# Side-chain swaps in a nanobody against a yeast protease propeptide/inhibitor

The target is a protease propeptide/inhibitor from Saccharomycetales.

Target sequence: MSQPSKSSFIFRCKESTGDEELSKLKQDVVGKGGTITHEYTLFKGFAATLPEDSVTALEEHPHIEAVEKDQEVKIQ

Starting nanobody, numbered sequentially along the chain: EVQLVESGGGLVQAGGSLRLSCAASGSIFNVAAIGWYRQAPGKQRVVVASIISSGSTIYSNSVKGRFTISRDNAKNTVYLQMNSLKPEDTAVYYCWLEFRNRPDYWGQGTQVTVSS

The predicted pose of the binder on its target:
Amino acid sequence: MSQPSKSSFIFRCKESTGDEELSKLKQDVVGKGGTITHEYTLFKGFAATLPEDSVTALEEHPHIEAVEKDQEVKIQ
Amino acid sequence: EVQLVESGGGLVQAGGSLRLSCAASGSIFNVAAIGWYRQAPGKQRVVVASIISSGSTIYSNSVKGRFTISRDNAKNTVYLQMNSLKPEDTAVYYCWLEFRNRPDYWGQGTQVTVSS
């Protein structure tokens, strides 16, 4: 089987999420081979790169509101 | 380097409307998370609304149904349409930009004053 490509995703957490639970969630993402690329202040959440097939289980996480595919930077 | 310039603030009576604009310079506008904070006198800065690169919008509970954030990537501009304004909405409103692996950027702020 071919390895799925990694993509950048935005993980938006429920506003009720505490700092400890946010940290554990980020550790879970890293444990699935992801890399945290930004920690947002405009909402509770973070951006990470990880394999696309790993994201489905994370979408069901009790503290996650939504997981959305991030856009690539276009530098022209 | 990103520069953000807010506009559209002013004095308005309760029940009225204002439209804030945030014009951005730089190449990361269309891939950043962008939104609005507000800060009332003597209060902490709080998030009002944000729009992420996918186009999804997030609103604080206090403004849902009254405020609408939108984005025009061709003009590098984010708008905050504020309807049904209340005195509690009185604050300085800051446009705020967040992008991975970079420091946040924000503007100078624009004052919104809602009289009863």
């Amino acid at each position: 089987m071919s390895q799925p490509s990694k993509s950048s995703f935005i993980f938006r957490c429920k506003e009720s999420t505490g700092d400890e639970e946010l940290s554990k969630l980020k550790q879970d993402v890293v444990g699935k081979g992801g890399t945290i690329t930004h920690e947002y202040t405009l909402f509770k959440g973070f951006a990470a790169t990880l394999p696309e097939d790993s994201v489905t289980a994370l979408e069901e996480h009790p503290h996650i509101e939504a997981v959305e595919k991030d856009q690539e930077v276009k530098i022209q | 380097e990103v520069q953000l310039v807010e506009s559209g603030g002013g004095l308005v009576q309760a029940g009225g409307s204002l439209r804030l604009s945030c014009a951005a310079s730089g190449s990361i506008f269309n891939v950043a998370a962008i939104g609005w904070y507000r800060q009332a006198p003597g209060k902490q800065r709080v998030v009002v609304a944000s729009i992420i690169s996918s186009g999804s919008t997030i609103y604080s509970n206090s403004v849902k149904g009254r405020f609408t954030i939108s984005r025009d990537n061709a003009k590098n501009t984010v708008y905050l349409q504020m309807n049904s304004l209340k005195p509690e909405d009185t604050a300085v409103y800051y446009c705020w930009l967040e992008f991975r692996n970079r420091p946040d950027y924000w503007g100078q702020g624009t004052q919104v004053t809602v009289s009863s």

All structures and binding outcomes described here are computed predictions, not experimental measurements.

1. The first step pairs A33K in CDR1 with R100W in CDR3, and predicted affinity is far lower than that of the starting design. A33 originally rests against target Y40, while R100 forms a salt bridge with target D70 and hydrogen-bonds to S8 and the Q71 backbone. The variant has no reliable pose. Crowding by lysine and loss of the salt bridge are both plausible causes, and neither swap is kept.

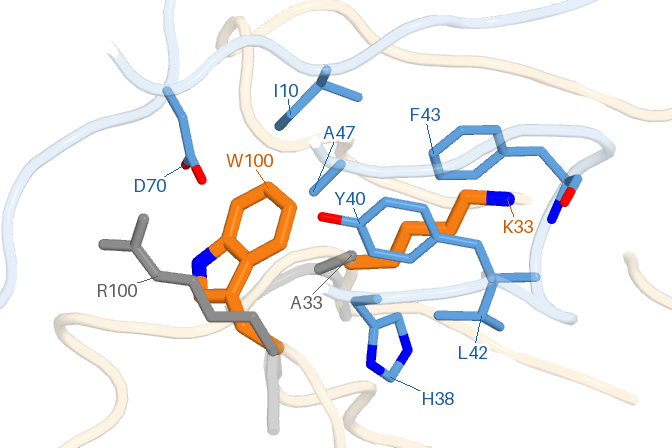
R100W and A33K on the earlier pose near target H38, Y40 and D70, with old side chains gray, new ones orange and target residues blue. Here and below, any dashes link polar atoms that lie close in one sampled model; only those that persist from model to model count as bonds in the text.

2. S50F and S53L, both in CDR2, make predicted binding weaker. S50 sits against target L42, and S53 grazes target I10, D70 and Q71. The larger hydrophobic side chains may not fit where the serines do, although the variant cannot be placed with confidence. The starting design remains the best so far.

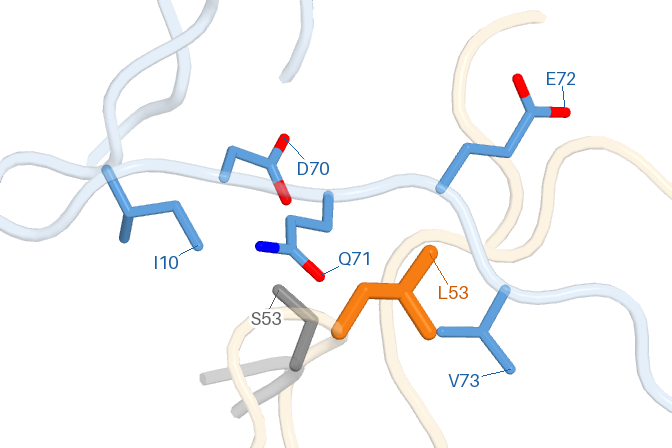
S53L with target I10, D70, Q71, E72 and V73.

3. The variant combining G35V in CDR1 with S53K and S54K in CDR2 underperforms the best design so far in modelled binding. G35 lies at the edge of target L42, S53 makes only glancing contacts, and S54 hydrogen-bonds to target E68. Lysines might seem suited to the target's acidic E68 and D70, but no dependable pose emerges. Added bulk at any of these sites could outweigh the attraction, and the swaps are dropped.

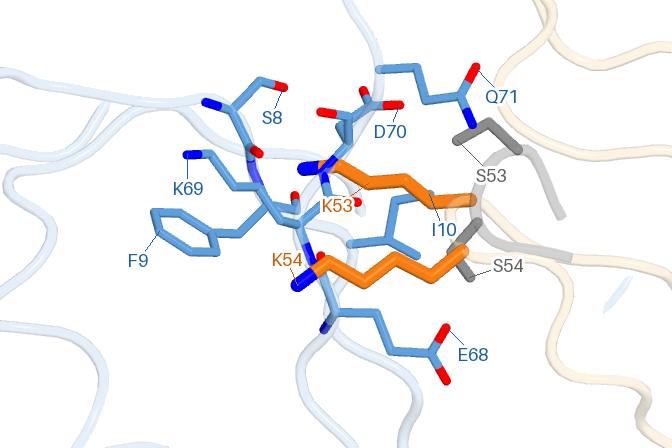
S53K and S54K on the earlier pose, near target I10, E68, K69 and D70.

4. The predicted effect of N30K on binding is neutral. In CDR1, N30 only brushes target Q71, and lysine finds no lasting partner. There appears to be little to lose here in this pose, and asparagine stays.

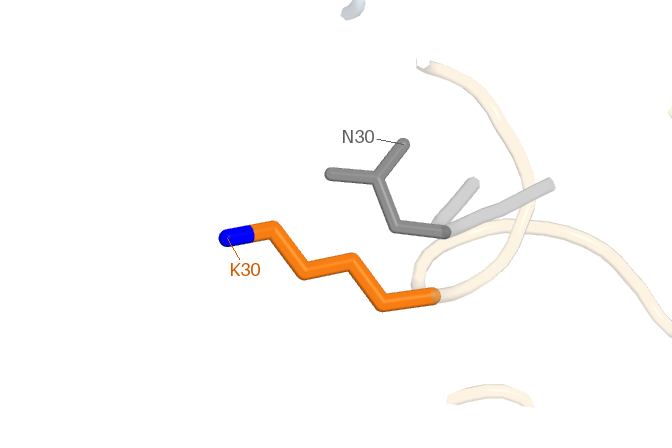
N30K, with no target residue near enough to be drawn.

5. E98R, in CDR3, brings a computed loss in affinity. E98 lies against target H38, Y40, T41 and L42, hydrogen-bonding to the T41 side chain and the backbone of T41 and L42. Arginine is longer and donates hydrogen bonds where glutamate accepts them, so it probably cannot reproduce this network. The variant's placement is uncertain, and E98 is retained.

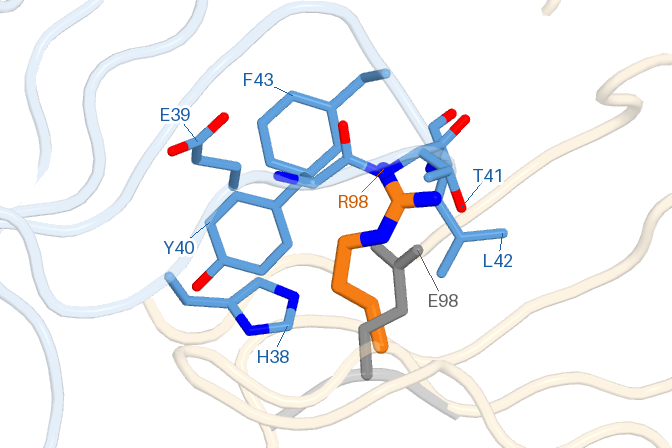
E98R on the earlier pose, beside target H38 through F43.

6. With R102Q, expected affinity is about the same as that of the best design so far. Either residue at this CDR3 position merely grazes target H38, suggesting that the positive charge contributes little. Binder R100 also loses its hydrogen bond to target S8, without evident cost. The swap is not adopted.

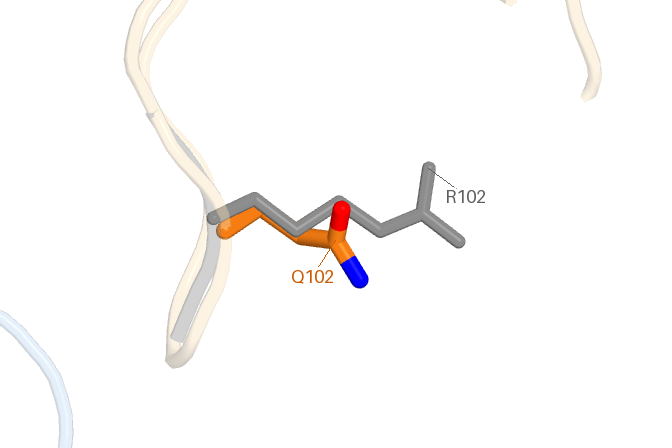
R102Q, with no target residue within drawing range.

7. N30Q makes predicted binding essentially no different. Like lysine before it, glutamine gives up the faint contact with target Q71 and forms no steady replacement, while binder F99 loses its packing against target V73. Position 30 seems to tolerate longer polar side chains without benefiting from them, and N30 remains.

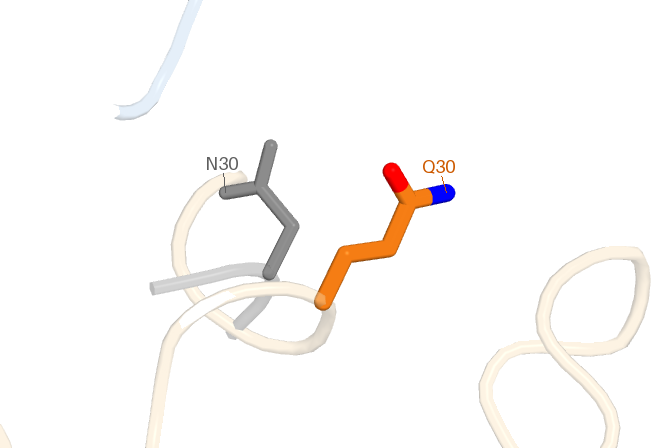
N30Q, with no target residue close enough to appear.

8. A variant carrying I34T in CDR1 and E98K and F99Y in CDR3 falls short of the best design so far in modelled binding. I34 has marginal contact with target L42, while F99 leans on target V73 and hydrogen-bonds through its backbone to H38. No trustworthy pose is found, and the swaps are discarded. Reversing the charge at position 98 is a likely cause, given step 5, but the other swaps may contribute.

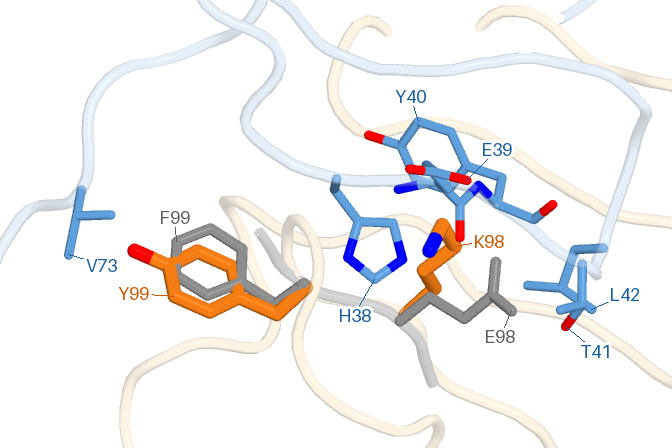
E98K and F99Y on the earlier pose, with target H38 through L42 and V73.

9. Judged against the best design so far, the computed effect of F99Q is neutral. The backbone hydrogen bond to target H38 and the packing against V73 disappear, leaving glutamine just within reach of target Y40. Among other adjustments, binder A32 meets Y40, and binder A33 moves from Y40 to target L42 and F43. This repacking may offset the losses, but the swap is not carried forward.

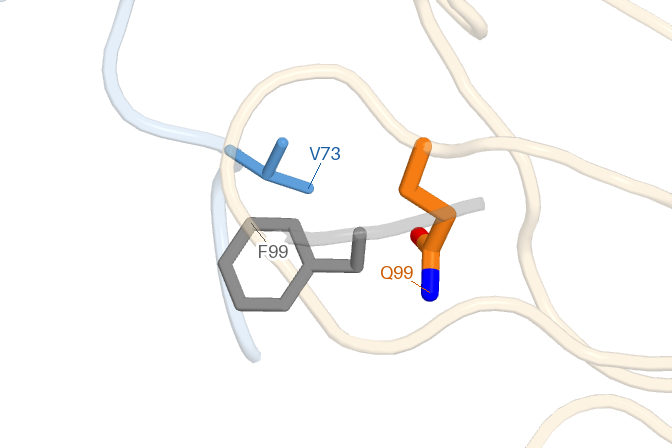
F99Q beside target V73.

10. S56D, in CDR2, yields no appreciable change in predicted affinity. The serine's hydrogen bond to target E68 gives way to a salt bridge with target R12, a natural partner for aspartate. The pose shifts, CDR1 repacks as in step 9, and binder Y37 loses its bond to the target T41 backbone. Gains and losses appear to cancel, and S56 stays.

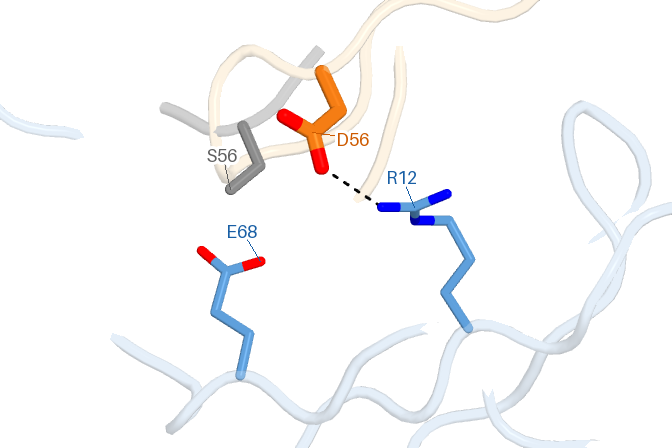
S56D with target R12 and E68.

11. With G35R in CDR1 and W96A and F99Y in CDR3, expected affinity is lower than that of the best design so far. W96 rests on target L42, which G35 also approaches, and F99 contacts target H38 and V73. Removing a large ring and introducing a charge beside the leucine could spoil its hydrophobic surroundings. Without a reliable pose or separate swaps, the cause remains unresolved, and none is kept.

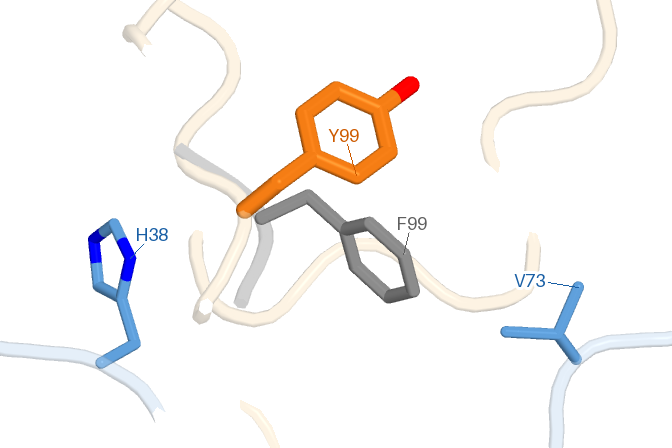
F99Y on the earlier pose, with target H38 and V73.

12. D104Q leaves modelled binding much as it was. This CDR3 aspartate only skims target H38 and T41, and glutamine holds no steady contact. Binder R100 meanwhile trades its hydrogen bond to target S8 for one from its own backbone to H38. The charge at position 104 seems dispensable in this design, and the swap is set aside.

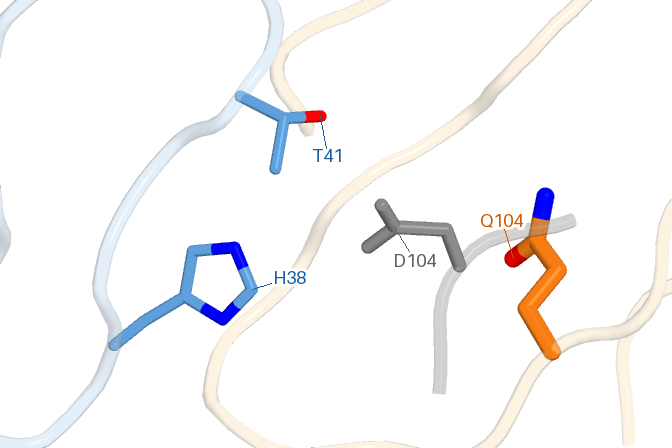
D104Q near target H38 and T41.

13. The variant joining A33V in CDR1 to S53G in CDR2 outperforms the best design so far by a wide margin in predicted binding. Where alanine touches target Y40, valine also reaches L42 and F43, and glycine retains only a light contact with target Q71. Binder D104 gains a hydrogen bond to target H38, while R100 loses its bond to target S8. Fuller hydrophobic packing could explain the gain, as could glycine's small size and backbone freedom, since neither swap is tested alone. Both are carried forward.

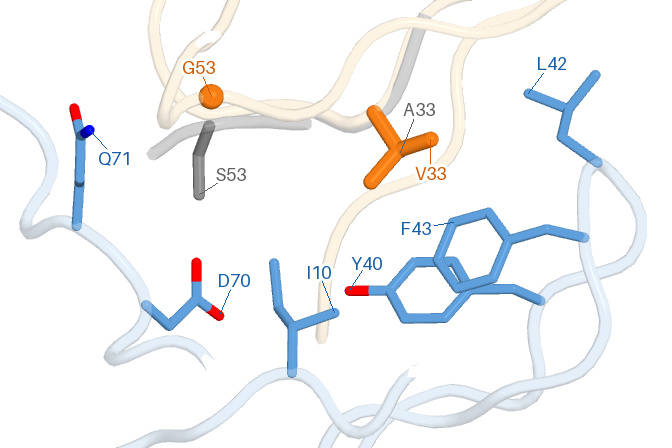
A33V and S53G with target I10, Y40, L42, F43, D70 and Q71.

14. Against this new best design, the combined effect of S50T and S56A in CDR2 is predicted to be neutral. Threonine preserves the packing against target L42 and adds a hydrogen bond to its backbone, whereas alanine lacks the hydroxyl that bonds to target E68. The changes may balance, or each may matter little. Both serines are retained.

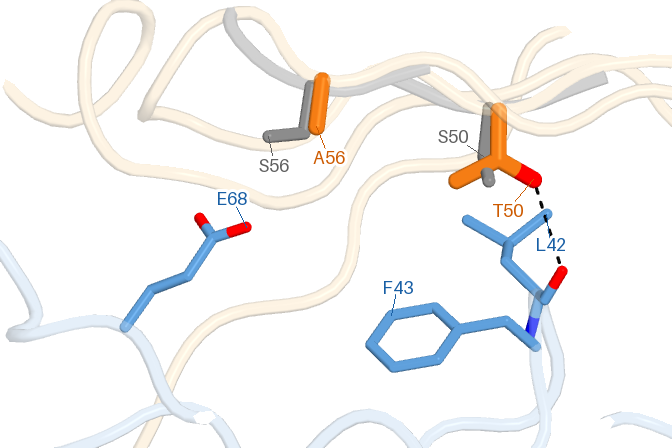
S50T and S56A with target L42, F43 and E68.

15. S56Q produces no clear change in computed affinity. Glutamine gives up the hydrogen bond to target E68 and only brushes it and R12, while the backbone of binder R102 gains a bond to target H38. Together with the aspartate and alanine variants, this suggests that the S56 hydrogen bond is not essential. The swap is not kept.

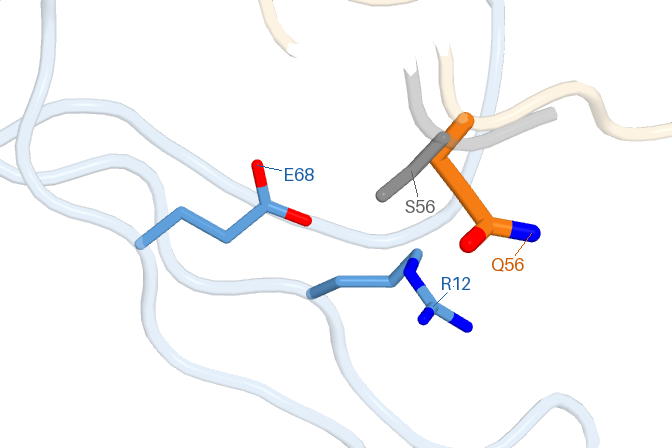
S56Q with target R12 and E68.

16. With V31A in CDR1, predicted affinity is higher than that of the best design so far. Alanine packs against target Q71 just as valine does. Elsewhere, binder I52 replaces I58 against target R12, the binder R102 backbone bonds to target H38, and binder V33 loses contact with target L42. The smaller side chain may let the loops settle more comfortably, although the contacts offer no clear explanation. V31A is carried forward.

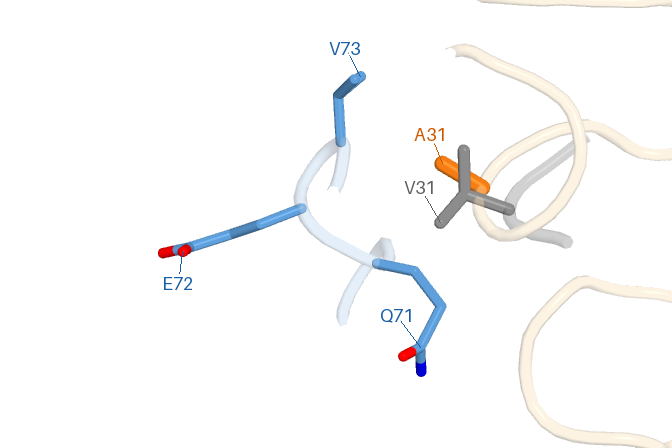
V31A beside target Q71, E72 and V73.

17. I28K, F29S and V33A, all in CDR1, together make modelled binding stronger. Position 28 moves from target V73 to Q76, and S29 forms a backbone-to-backbone hydrogen bond with target I75, where phenylalanine has no stable contact. Binder A31 leaves target Q71 and pairs likewise with V73, while binder N30 and A32 meet target E72 and H38, respectively. Position 33 keeps target Y40 but releases F43, and binder I52 and W96 lose target R12 and L42. CDR1 appears to align with the target's C-terminal strand, which may more than repay the lost packing. No single swap can be credited, and all are kept.

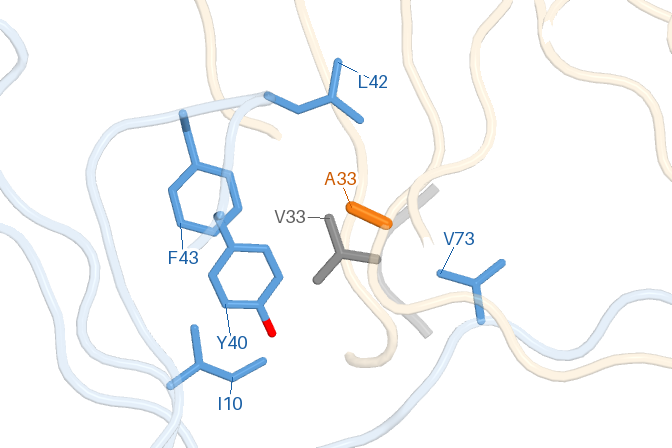
V33A with target I10, Y40, L42, F43 and V73.

The design from step 17 is the best overall, with a confidently modelled interface and far better predicted binding than the start. Because position 33 has returned to alanine, its net swaps are I28K, F29S, V31A and S53G.

Final sequence: EVQLVESGGGLVQAGGSLRLSCAASGSKSNAAAIGWYRQAPGKQRVVVASIIGSGSTIYSNSVKGRFTISRDNAKNTVYLQMNSLKPEDTAVYYCWLEFRNRPDYWGQGTQVTVSS

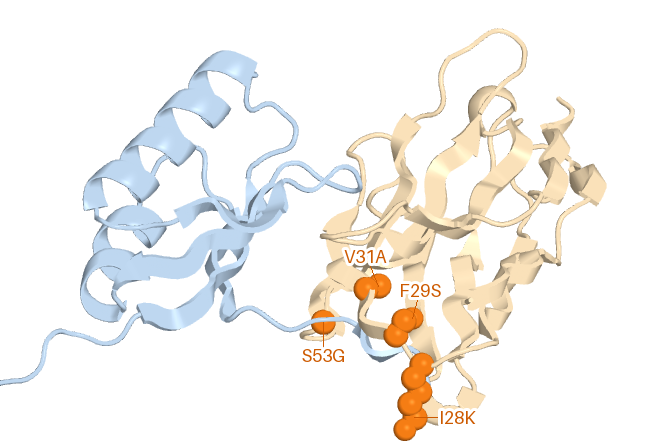
The whole final complex, with the target pale blue, the binder pale orange and side chains that differ from the start as orange spheres.

The predictions favor a binder that grips the target's Y40–F43 loop through both polar and hydrophobic contacts. Binder E98 and framework Y37 hydrogen-bond to this loop, while A32, A33, V47, S50, I52 and I58 offer small or aliphatic side chains to its rings and leucine. Nearby, the target's acidic residues meet complementary partners: binder R100 forms salt bridges with D70 and E72, and binder S54 and the more replaceable S56 bond to E68.

The predictions also favor a CDR1 that can pair its backbone with target V73 and I75, as seen with lysine at 28, serine at 29 and alanine at 31. In the final model, binder R71, N76 and L97 support this end of the target, and binder N61 engages target E15. The best-performing designs have alanine or valine at 33 and glycine at 53.

The clearest thing to avoid is a positive charge at binder position 98. Bulkier residues at 35, 53 and 54, lysine at 33, phenylalanine at 50, and replacement of W96 or R100 also accompany weaker predicted binding, though only in combined swaps. The polar swaps tried singly at 30, 56, 99, 102 and 104 offer no predicted advantage.